Target, glycine reductase complex component B subunit gamma: MNIVLIFDQGLAGAGGKSNPNVGLTAVKGGIGSALMMESHLDKIGAKVAATLYCGNEYFLNNQEEVVTKMTAMVKKVKPDFVVCGPCFNFPDYAKMAAMISAFILEKTDIKSCAMMSVENGETIADYKDKTPIVKMPKKGGTGLNDSFSDLCDLIKATVEASGDLESIKERVCY

Starting binder, a 79-residue minibinder: NEDEIINPDEKQVKEVIKELEKIFENDPEKLMKAVAVFGKLLRSKKQFTKNDFLKQILKDYGNDLYKAYKEAKKEVESR

Computed backbone of the complex, before any changes:
């Protein structure tokens, strides 16, 4: 099972606050924060085929380009699932993740989800009916590893077309 | 020991991740930022020290994450 990660510059390790305008970049395999996700993905036989990222400011100034080109890159990789996140409480990344995940589901047959914390209420309200959005800890919260386990339950159920998919979505998504 | 050389192997990577999880146990966004910096250095396939890691934290995220790491590590070690 091959997945693609959609990151902002911070999770990619591409400069954090110092590089919010970095352009669209595709890297083979997992980078940056993918390191913490890979142990969970391994448990379901998944691995990161590629990581796609851009800066938060780059996204804000180029939203249609980012969504369209990220989706085109995803189609070239042909993953089994796309993970847009984890966004935490970062509103620009959360918006990008929800928009890309929803667009992939609308325009392709590739499966996708977003992942973000509850502080992103406006984005969650706008997109929860367009793409699955996995829950994760709010600022100062605990249970990040449990949220990655929940993400993996969703990925596995989706890719395997499990009969439990809807009950899993109800438990782990907004 | 900030001069300790970190070689990329699976066991040492897991130990560093566990240490970061303890340091940032109540701050998941800072945890993932620190992991992002660590993953960046591992992918370069260069040997690096803990001092190199701290310098990269400072470069990428500024004094805020750097101080948070140093203060949280000091608190954890005092337990």
């Amino acid at each position: 099972m091959n997945i693609v990660l959609i990151f902002d510059q911070g999770l990619a390790g591409a400069g954090g606050k110092s590089n919010p305008n970095v352009g669209l970049t595709a890297v083979k395999g997992g980078i940056g924060s993918a390191l913490m996700m890979e142990s969970h993905l391994d448990k379901i036989g998944a691995k990161v085929a590629a990581t796609l990222y851009c800066g938060n400011e780059y996204f804000l100034n180029n939203q249609e380009e980012v969504v369209t080109k990220m989706t085109a890159m995803v189609k070239k990789v042909k993953p089994d699932f796309v993970v847009c996140g984890p966004c935490f409480n970062f509103p620009d990344y959360a918006k990008m993740a929800a928009m890309i995940s929803a667009f992939i589901l609308e325009k392709t047959d590739i499966k996708s989800c977003a992942m973000m914390s509850v502080e992103n209420g406006e984005t969650i309200a706008d997109y929860k009916d367009k793409t699955p959005i996995v829950k994760m800890p709010k600022k100062g919260g605990t249970g990040l590893n449990d949220s990655f386990s929940d993400l993996c339950d969703l990925i596995k159920a989706t890719v395997e077309a499990s009969g439990d998919l809807e009950s899993i979505k109800e438990r782990v998504c907004y | 020991n900030e001069d300790e050389i970190i070689n990329p192997d699976e066991k040492q990577v897991k130990e560093v991740i566990k240490e970061l999880e303890k340091i940032f146990e109540n701050d998941p966004e800072k945890l993932m930022k620190a992991v992002a910096v660590f993953g960046k250095l591992l992918r370069s396939k260069k040997q690096f020290t803990k001092n190199d890691f701290l310098k990269q934290i400072l470069k990428d995220y500024g004094n805020d994450l750097y101080k948070a790491y140093k203060e949280a590590k000091k608190e954890v070690e005092s337990r």

The site combined a hydrophobic patch (target Leu11, Leu35, Met36, Phe88, Phe90, Leu144 and Phe148) with a glycine-rich loop running from Gly13 to Ser18. The binder's second helix lay across the patch, and its third reached the loop. Each step altered the parent, the best design so far. Nothing was tested at the bench: all structures and binding effects were computed.

## Step 1: position 40

Lys40→Arg strengthened predicted binding and was kept. The lysine had only rested against target Gly13, whereas arginine also hydrogen-bonded to its backbone. Glycine leaves the main chain exposed, which probably suited arginine's broad, donor-rich tip. Binder Met32 also gained contact with target Leu11.

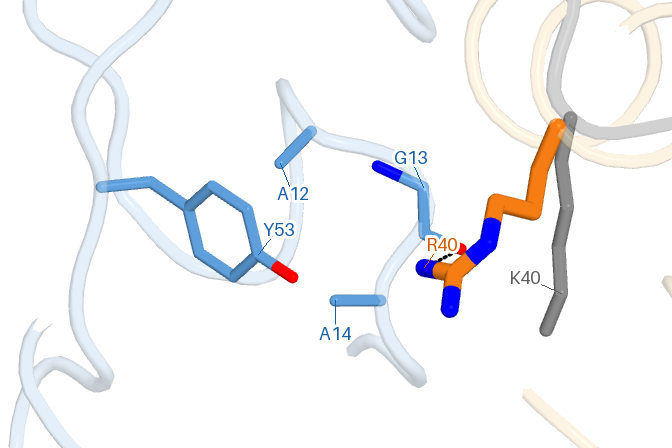
Lys40→Arg beside target Gly13 and Ala14, with the old side chain gray, the new one orange and target residues blue. Only one of the repeated predictions is pictured each time, with dashes for its possible hydrogen bonds; only those that persist from model to model count as bonds in the text.

## Step 2: position 26

Asn26→Lys left predicted binding about the same, and the parent stayed. Both side chains merely grazed target Gly140, Gly141 and Thr142, so this binder loop position apparently contributed little.

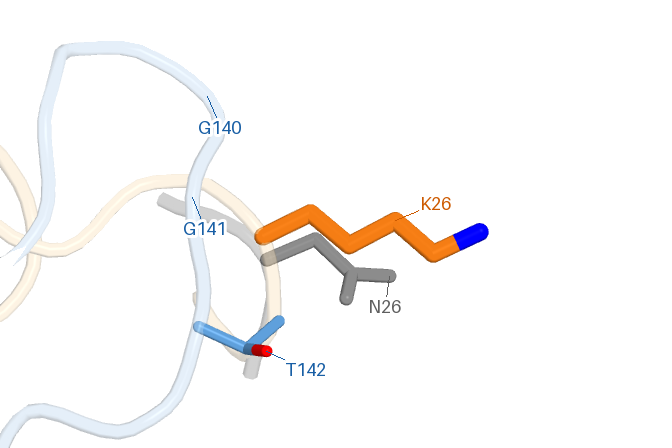
Asn26→Lys near target Gly140, Gly141 and Thr142.

## Step 3: positions 17, 26 and 35

With Ile17→Lys + Asn26→Gln + Val35→Ser, predicted binding was weaker. Binder Lys17 hydrogen-bonded to the backbone of target Leu35, and binder Ser35 to target Ser33, while Gln26 stayed peripheral. However, binder Glu21 lost its bond to target Asn145. The new polar contacts may have been poor compensation for removing hydrophobic side chains beside target Leu35 and Met36.

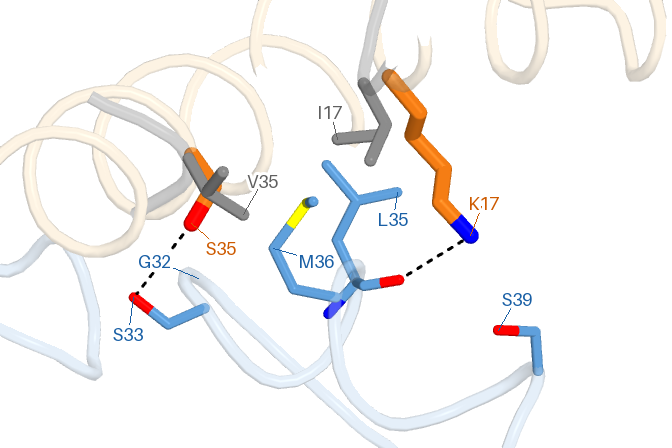
Val35→Ser and Ile17→Lys around target Ser33, Leu35 and Met36.

## Step 4: positions 23 and 61

Ile23→Met + Tyr61→Glu gave stronger predicted binding and became the parent. Position 23 had no steady target contact either way. Glu61 gave up the tyrosine's hydrogen bond to the target Gly10 backbone and only brushed the loop, but binder Asp60 gained a backbone-to-backbone bond with target Ser18. A negative charge near target Lys17 may have helped, though the changes were not separated.

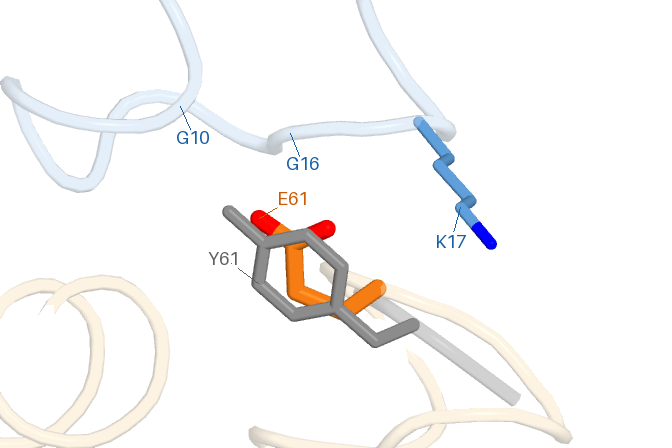
Tyr61→Glu beside target Gly10, Gly16 and Lys17.

## Step 5: positions 43 and 60

Predicted binding weakened with Arg43→Gln + Asp60→Glu. Gln43 preserved the arginine's contacts with target Gly30 and Ile31. The longer Glu60 bonded to the target Gly15 backbone but lost the main-chain link to Ser18. That loss, or the missing arginine charge, could have been the cost.

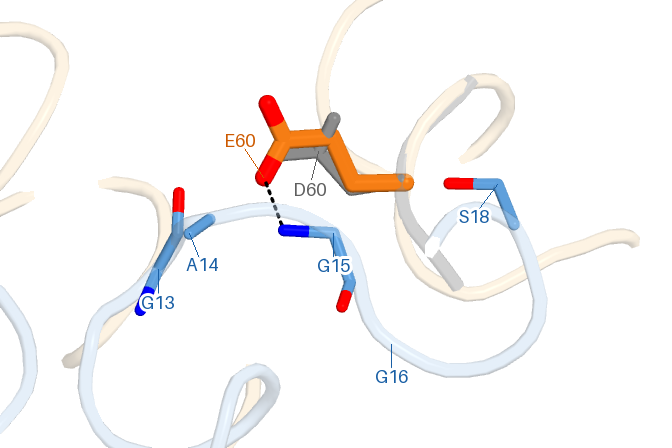
Asp60→Glu against the target loop around Gly15 and Ser18.

## Step 6: positions 33 and 36

Lys33→Leu + Ala36→Pro lowered predicted affinity. Leu33 still lay against target Phe90, and Pro36 added target Gly10 to the alanine's contacts with Leu11, Gly32 and Ser33. Elsewhere, binder Glu21, Glu29 and Arg40 lost contacts. Proline lacks the amide hydrogen a helix needs, so it may have distorted the main binding helix.

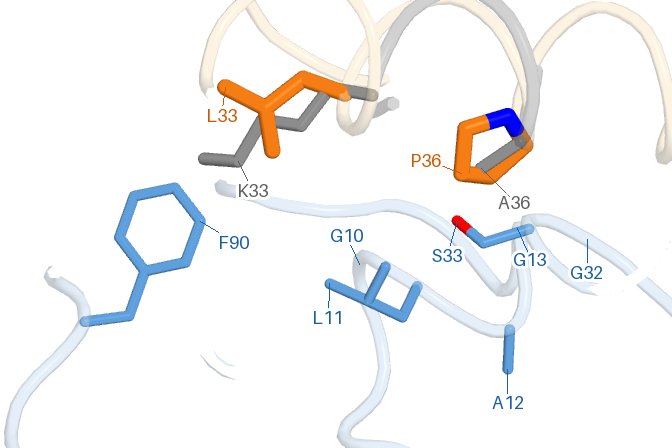
Ala36→Pro and Lys33→Leu near target Leu11, Gly32, Ser33 and Phe90.

## Step 7: positions 21 and 35

Glu21→Lys + Val35→Leu also made predicted binding weaker. Lys21 still touched target Met36 but lacked the hydrogen bond to Asn145. The new leucine, though larger than valine, lost contact with target Leu35. Either the missing bond or a poorer fit could explain the result.

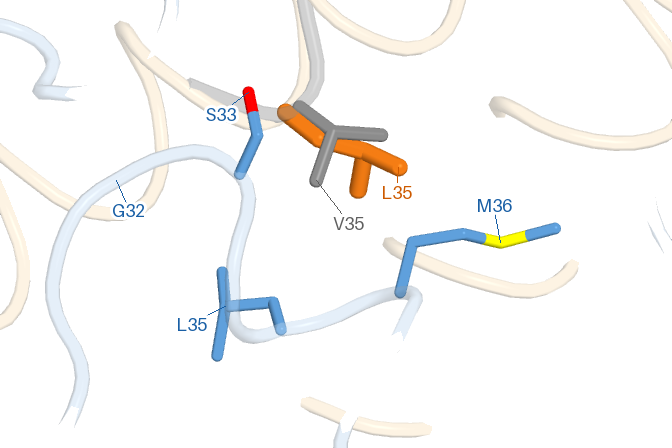
Val35→Leu facing target Leu35 and Met36.

## Step 8: position 61

Glu61→Gln alone weakened predicted binding. Glutamine, similar in size but uncharged, no longer reached target Gly16 or Lys17. Binder Asp60 lost its backbone bonds to target Lys17 and Ser18, although Arg40 regained its bond to Gly13. This suggested that the charge at 61 helped hold the binder against the loop.

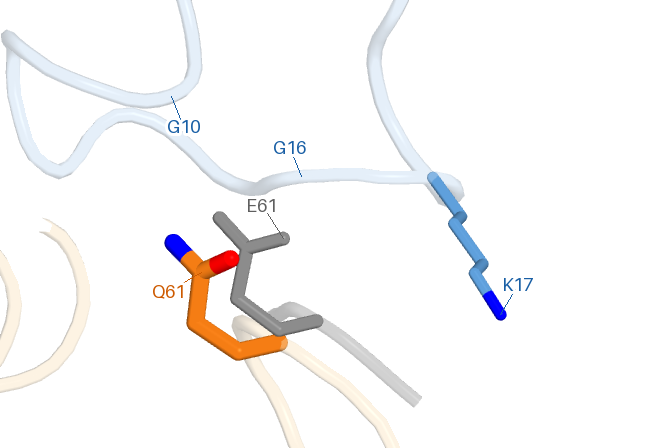
Glu61→Gln near target Gly10, Gly16 and Lys17.

## Step 9: positions 26, 33 and 61

For Asn26→Lys + Lys33→Glu + Glu61→Tyr, the prediction was weaker binding. Lys26 settled against target Thr142, but Glu33 largely withdrew from Phe90, whose aromatic face offers little to a carboxylate. Tyr61 recovered its bond to target Gly10 while binder Asp60 lost its link to Ser18, reversing the exchange of step 4.

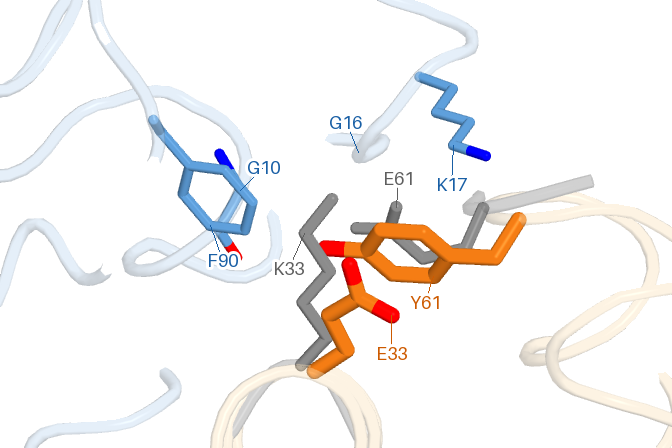
Glu61→Tyr and Lys33→Glu with target Gly10, Gly16, Lys17 and Phe90.

## Step 10: positions 28 and 36

Pro28→Leu + Ala36→Lys made predicted binding far weaker. Pro28 had nestled against target Phe88, Gly141 and Leu144, and Ala36 against Leu11, Gly32 and Ser33. Larger residues may have crowded these spots, but the variant could not be placed reliably, so its contacts were unknown.

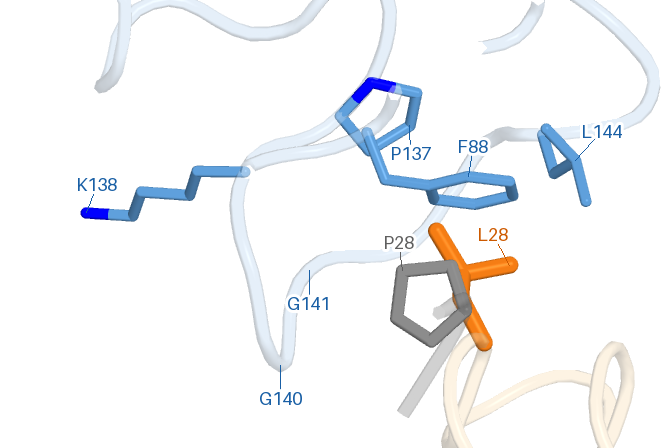
Pro28→Leu near target Phe88, Gly141 and Leu144.

## Step 11: positions 21, 36 and 60

Predicted binding fell sharply with Glu21→Tyr + Ala36→Ser + Asp60→Ser. Again no trustworthy arrangement emerged. The changes hit the partner of target Asn145, the methyl group against Leu11 and the residue paired with the glycine-rich loop, so none could be singled out.

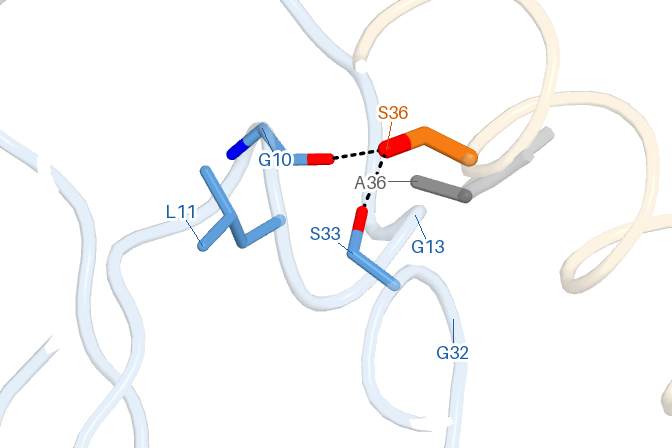
Ala36→Ser beside target Leu11, Gly32 and Ser33.

## Step 12: positions 39, 60 and 61

Gly39→Phe + Asp60→His + Glu61→Trp produced much weaker predicted binding. Phe39 spread over target Gly30, Ile31, Gly32 and Leu35, where glycine had made little contact. His60 kept the backbone pairing and added a bond to target Ser18, and Trp61 leaned on Gly10 and Gly16. These added contacts did not explain the drop. Crowding at 39, or removing negative charge near target Lys17, might have caused it.

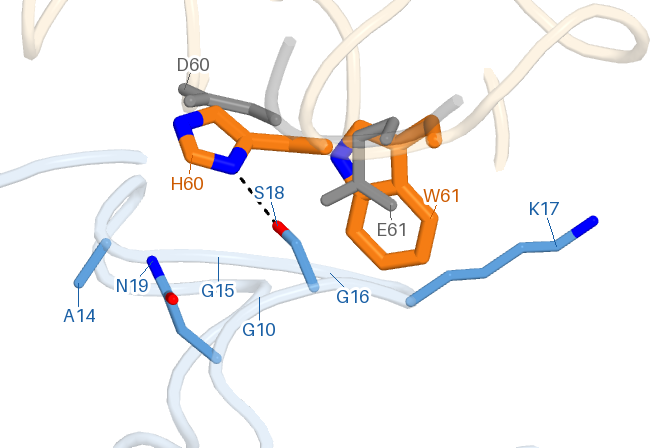
Asp60→His and Glu61→Trp along target Gly15, Gly16, Lys17 and Ser18.

## Step 13: positions 33, 35 and 39

After Lys33→Asp + Val35→Leu + Gly39→Thr, predicted binding was far weaker. No binding geometry was dependable. Plausibly, aspartate suited target Phe90 poorly, while extra bulk at binder positions 35 and 39 kept the helix from seating near target Gly32 and Met36.

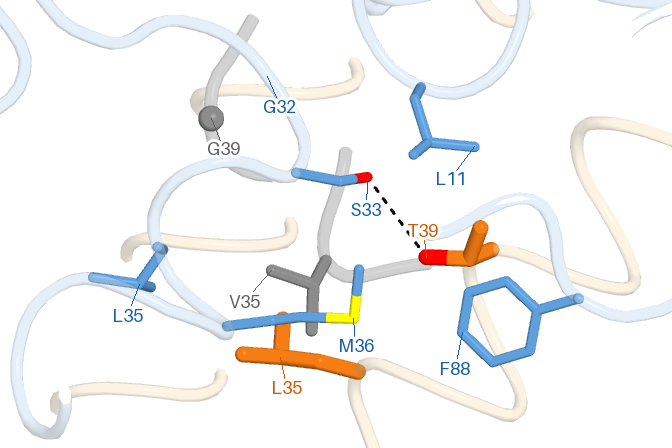
Val35→Leu and Gly39→Thr near target Gly32, Leu35 and Met36.

## Step 14: positions 26 and 36

Asn26→Tyr + Ala36→Leu greatly weakened predicted binding. The binder shifted: Leu36 left target Leu11 and Ser33 for Gly13, and Tyr26 formed a backbone bond with Gly140. Binder Pro28 came away from target Gly141 and Leu144, and binder Glu10 and Lys14 ended up beside target Asp42. Leucine was probably too large for the alanine's niche.

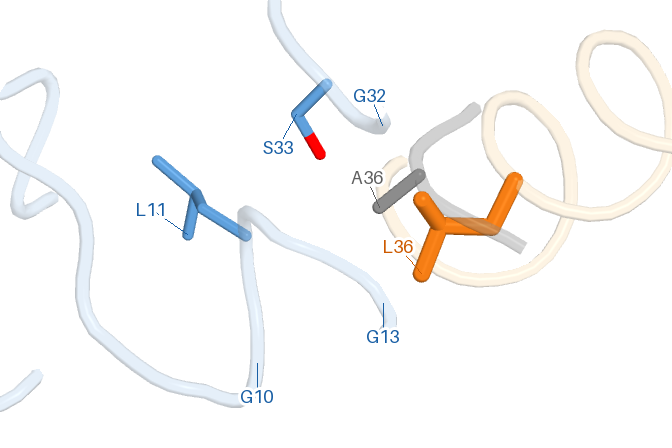
Ala36→Leu among target Leu11, Gly13, Gly32 and Ser33.

## Step 15: positions 26, 33 and 44

Asn26→Lys + Lys33→Leu + Ser44→Glu yielded stronger predicted binding and became the parent. Lys26 stayed marginal, and position 44 had no lasting target contact. Leu33 kept target Phe90 and added Gly10, placing a nonpolar side chain by the aromatic ring. It was the likeliest contributor, though never tried alone, and its presence here pointed to Pro36 as the problem in step 6.

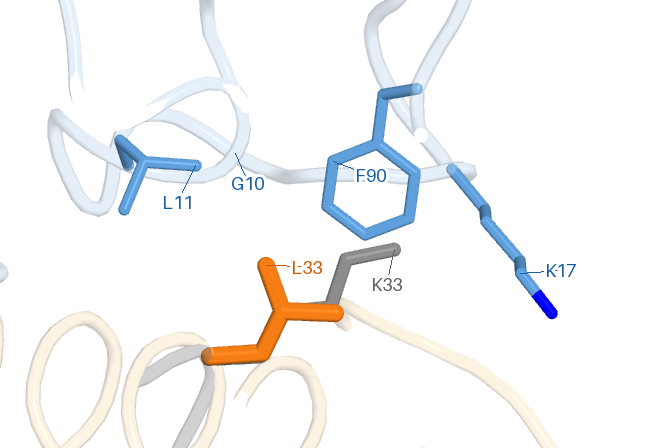
Lys33→Leu beside target Gly10 and Phe90.

## Step 16: positions 54 and 66

Leu54→Tyr + Tyr66→Ala made no clear difference to predicted binding, so the parent stayed. Neither position touched the target steadily, before or after. Binder Asp64 lost a salt bridge to target Lys17 without evident cost.

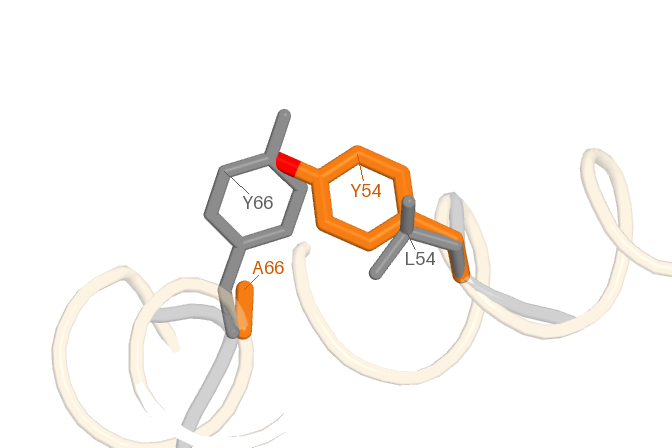
Leu54→Tyr and Tyr66→Ala, with no target residue close enough to draw.

## Step 17: positions 42 and 64

Predicted binding held roughly level with Leu42→Val + Asp64→Glu, and the parent was retained. Val42 still met target Leu35, although binder Val35 lost that contact, and Glu64 maintained the salt bridge to target Lys17. Both changes preserved side-chain character, which probably explained the tolerance.

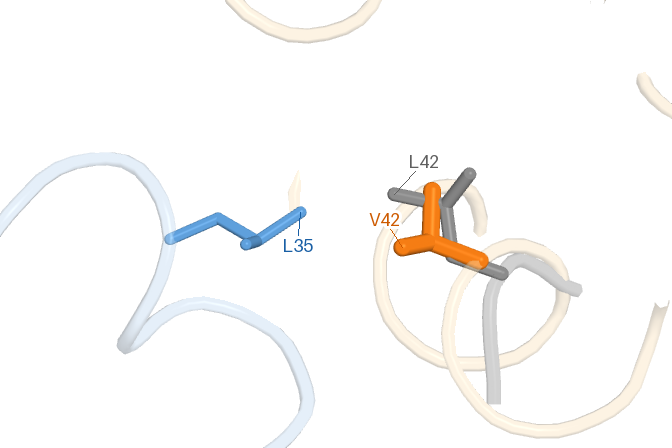
Leu42→Val next to target Leu35.

## The resulting design

The best design came from step 15 and carried Ile23→Met + Asn26→Lys + Lys33→Leu + Lys40→Arg + Ser44→Glu + Tyr61→Glu. Its predicted binding was far stronger than the starting binder's, and its interface was modelled with confidence.

Final binder: NEDEIINPDEKQVKEVIKELEKMFEKDPEKLMLAVAVFGRLLREKKQFTKNDFLKQILKDEGNDLYKAYKEAKKEVESR

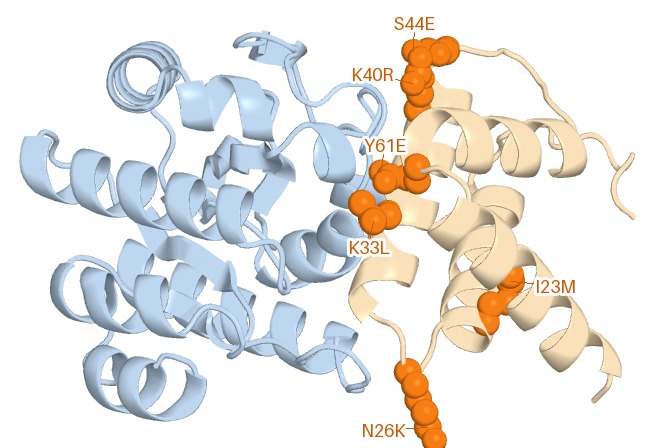
The final complex, with the target pale blue, the binder pale orange and side chains that differ from the start as orange spheres.

## What the target wants

The predictions favored a close-fitting, largely nonpolar helix face. Binder Met32, which was never varied, sat at its center against target Leu11, Met36, Phe88, Leu144 and Phe148. Around it lay binder Pro28 on target Phe88 and Leu144, Leu33 on Phe90, and Val35, Phe38 and a leucine or valine at 42 on target Leu35. Binder Ala36 and Gly39 appeared best left small.

At the rim, the predictions favored binder Arg40 by target Gly13, Glu21 bonded to Asn145, Asp60 pairing its backbone with Lys17 and Ser18, and a negative charge at 61. The preferences for Arg40 over lysine and Glu61 over glutamine were shown by single changes, while the rest were inferred from combinations and contacts.

Predicted binding was weaker in designs with bulk at binder positions 28, 35, 36 or 39, serine at 35 or 36, proline at 36, an acid facing target Phe90, or no acid at 21 or 61. These were the features to avoid, even when they brought new contacts.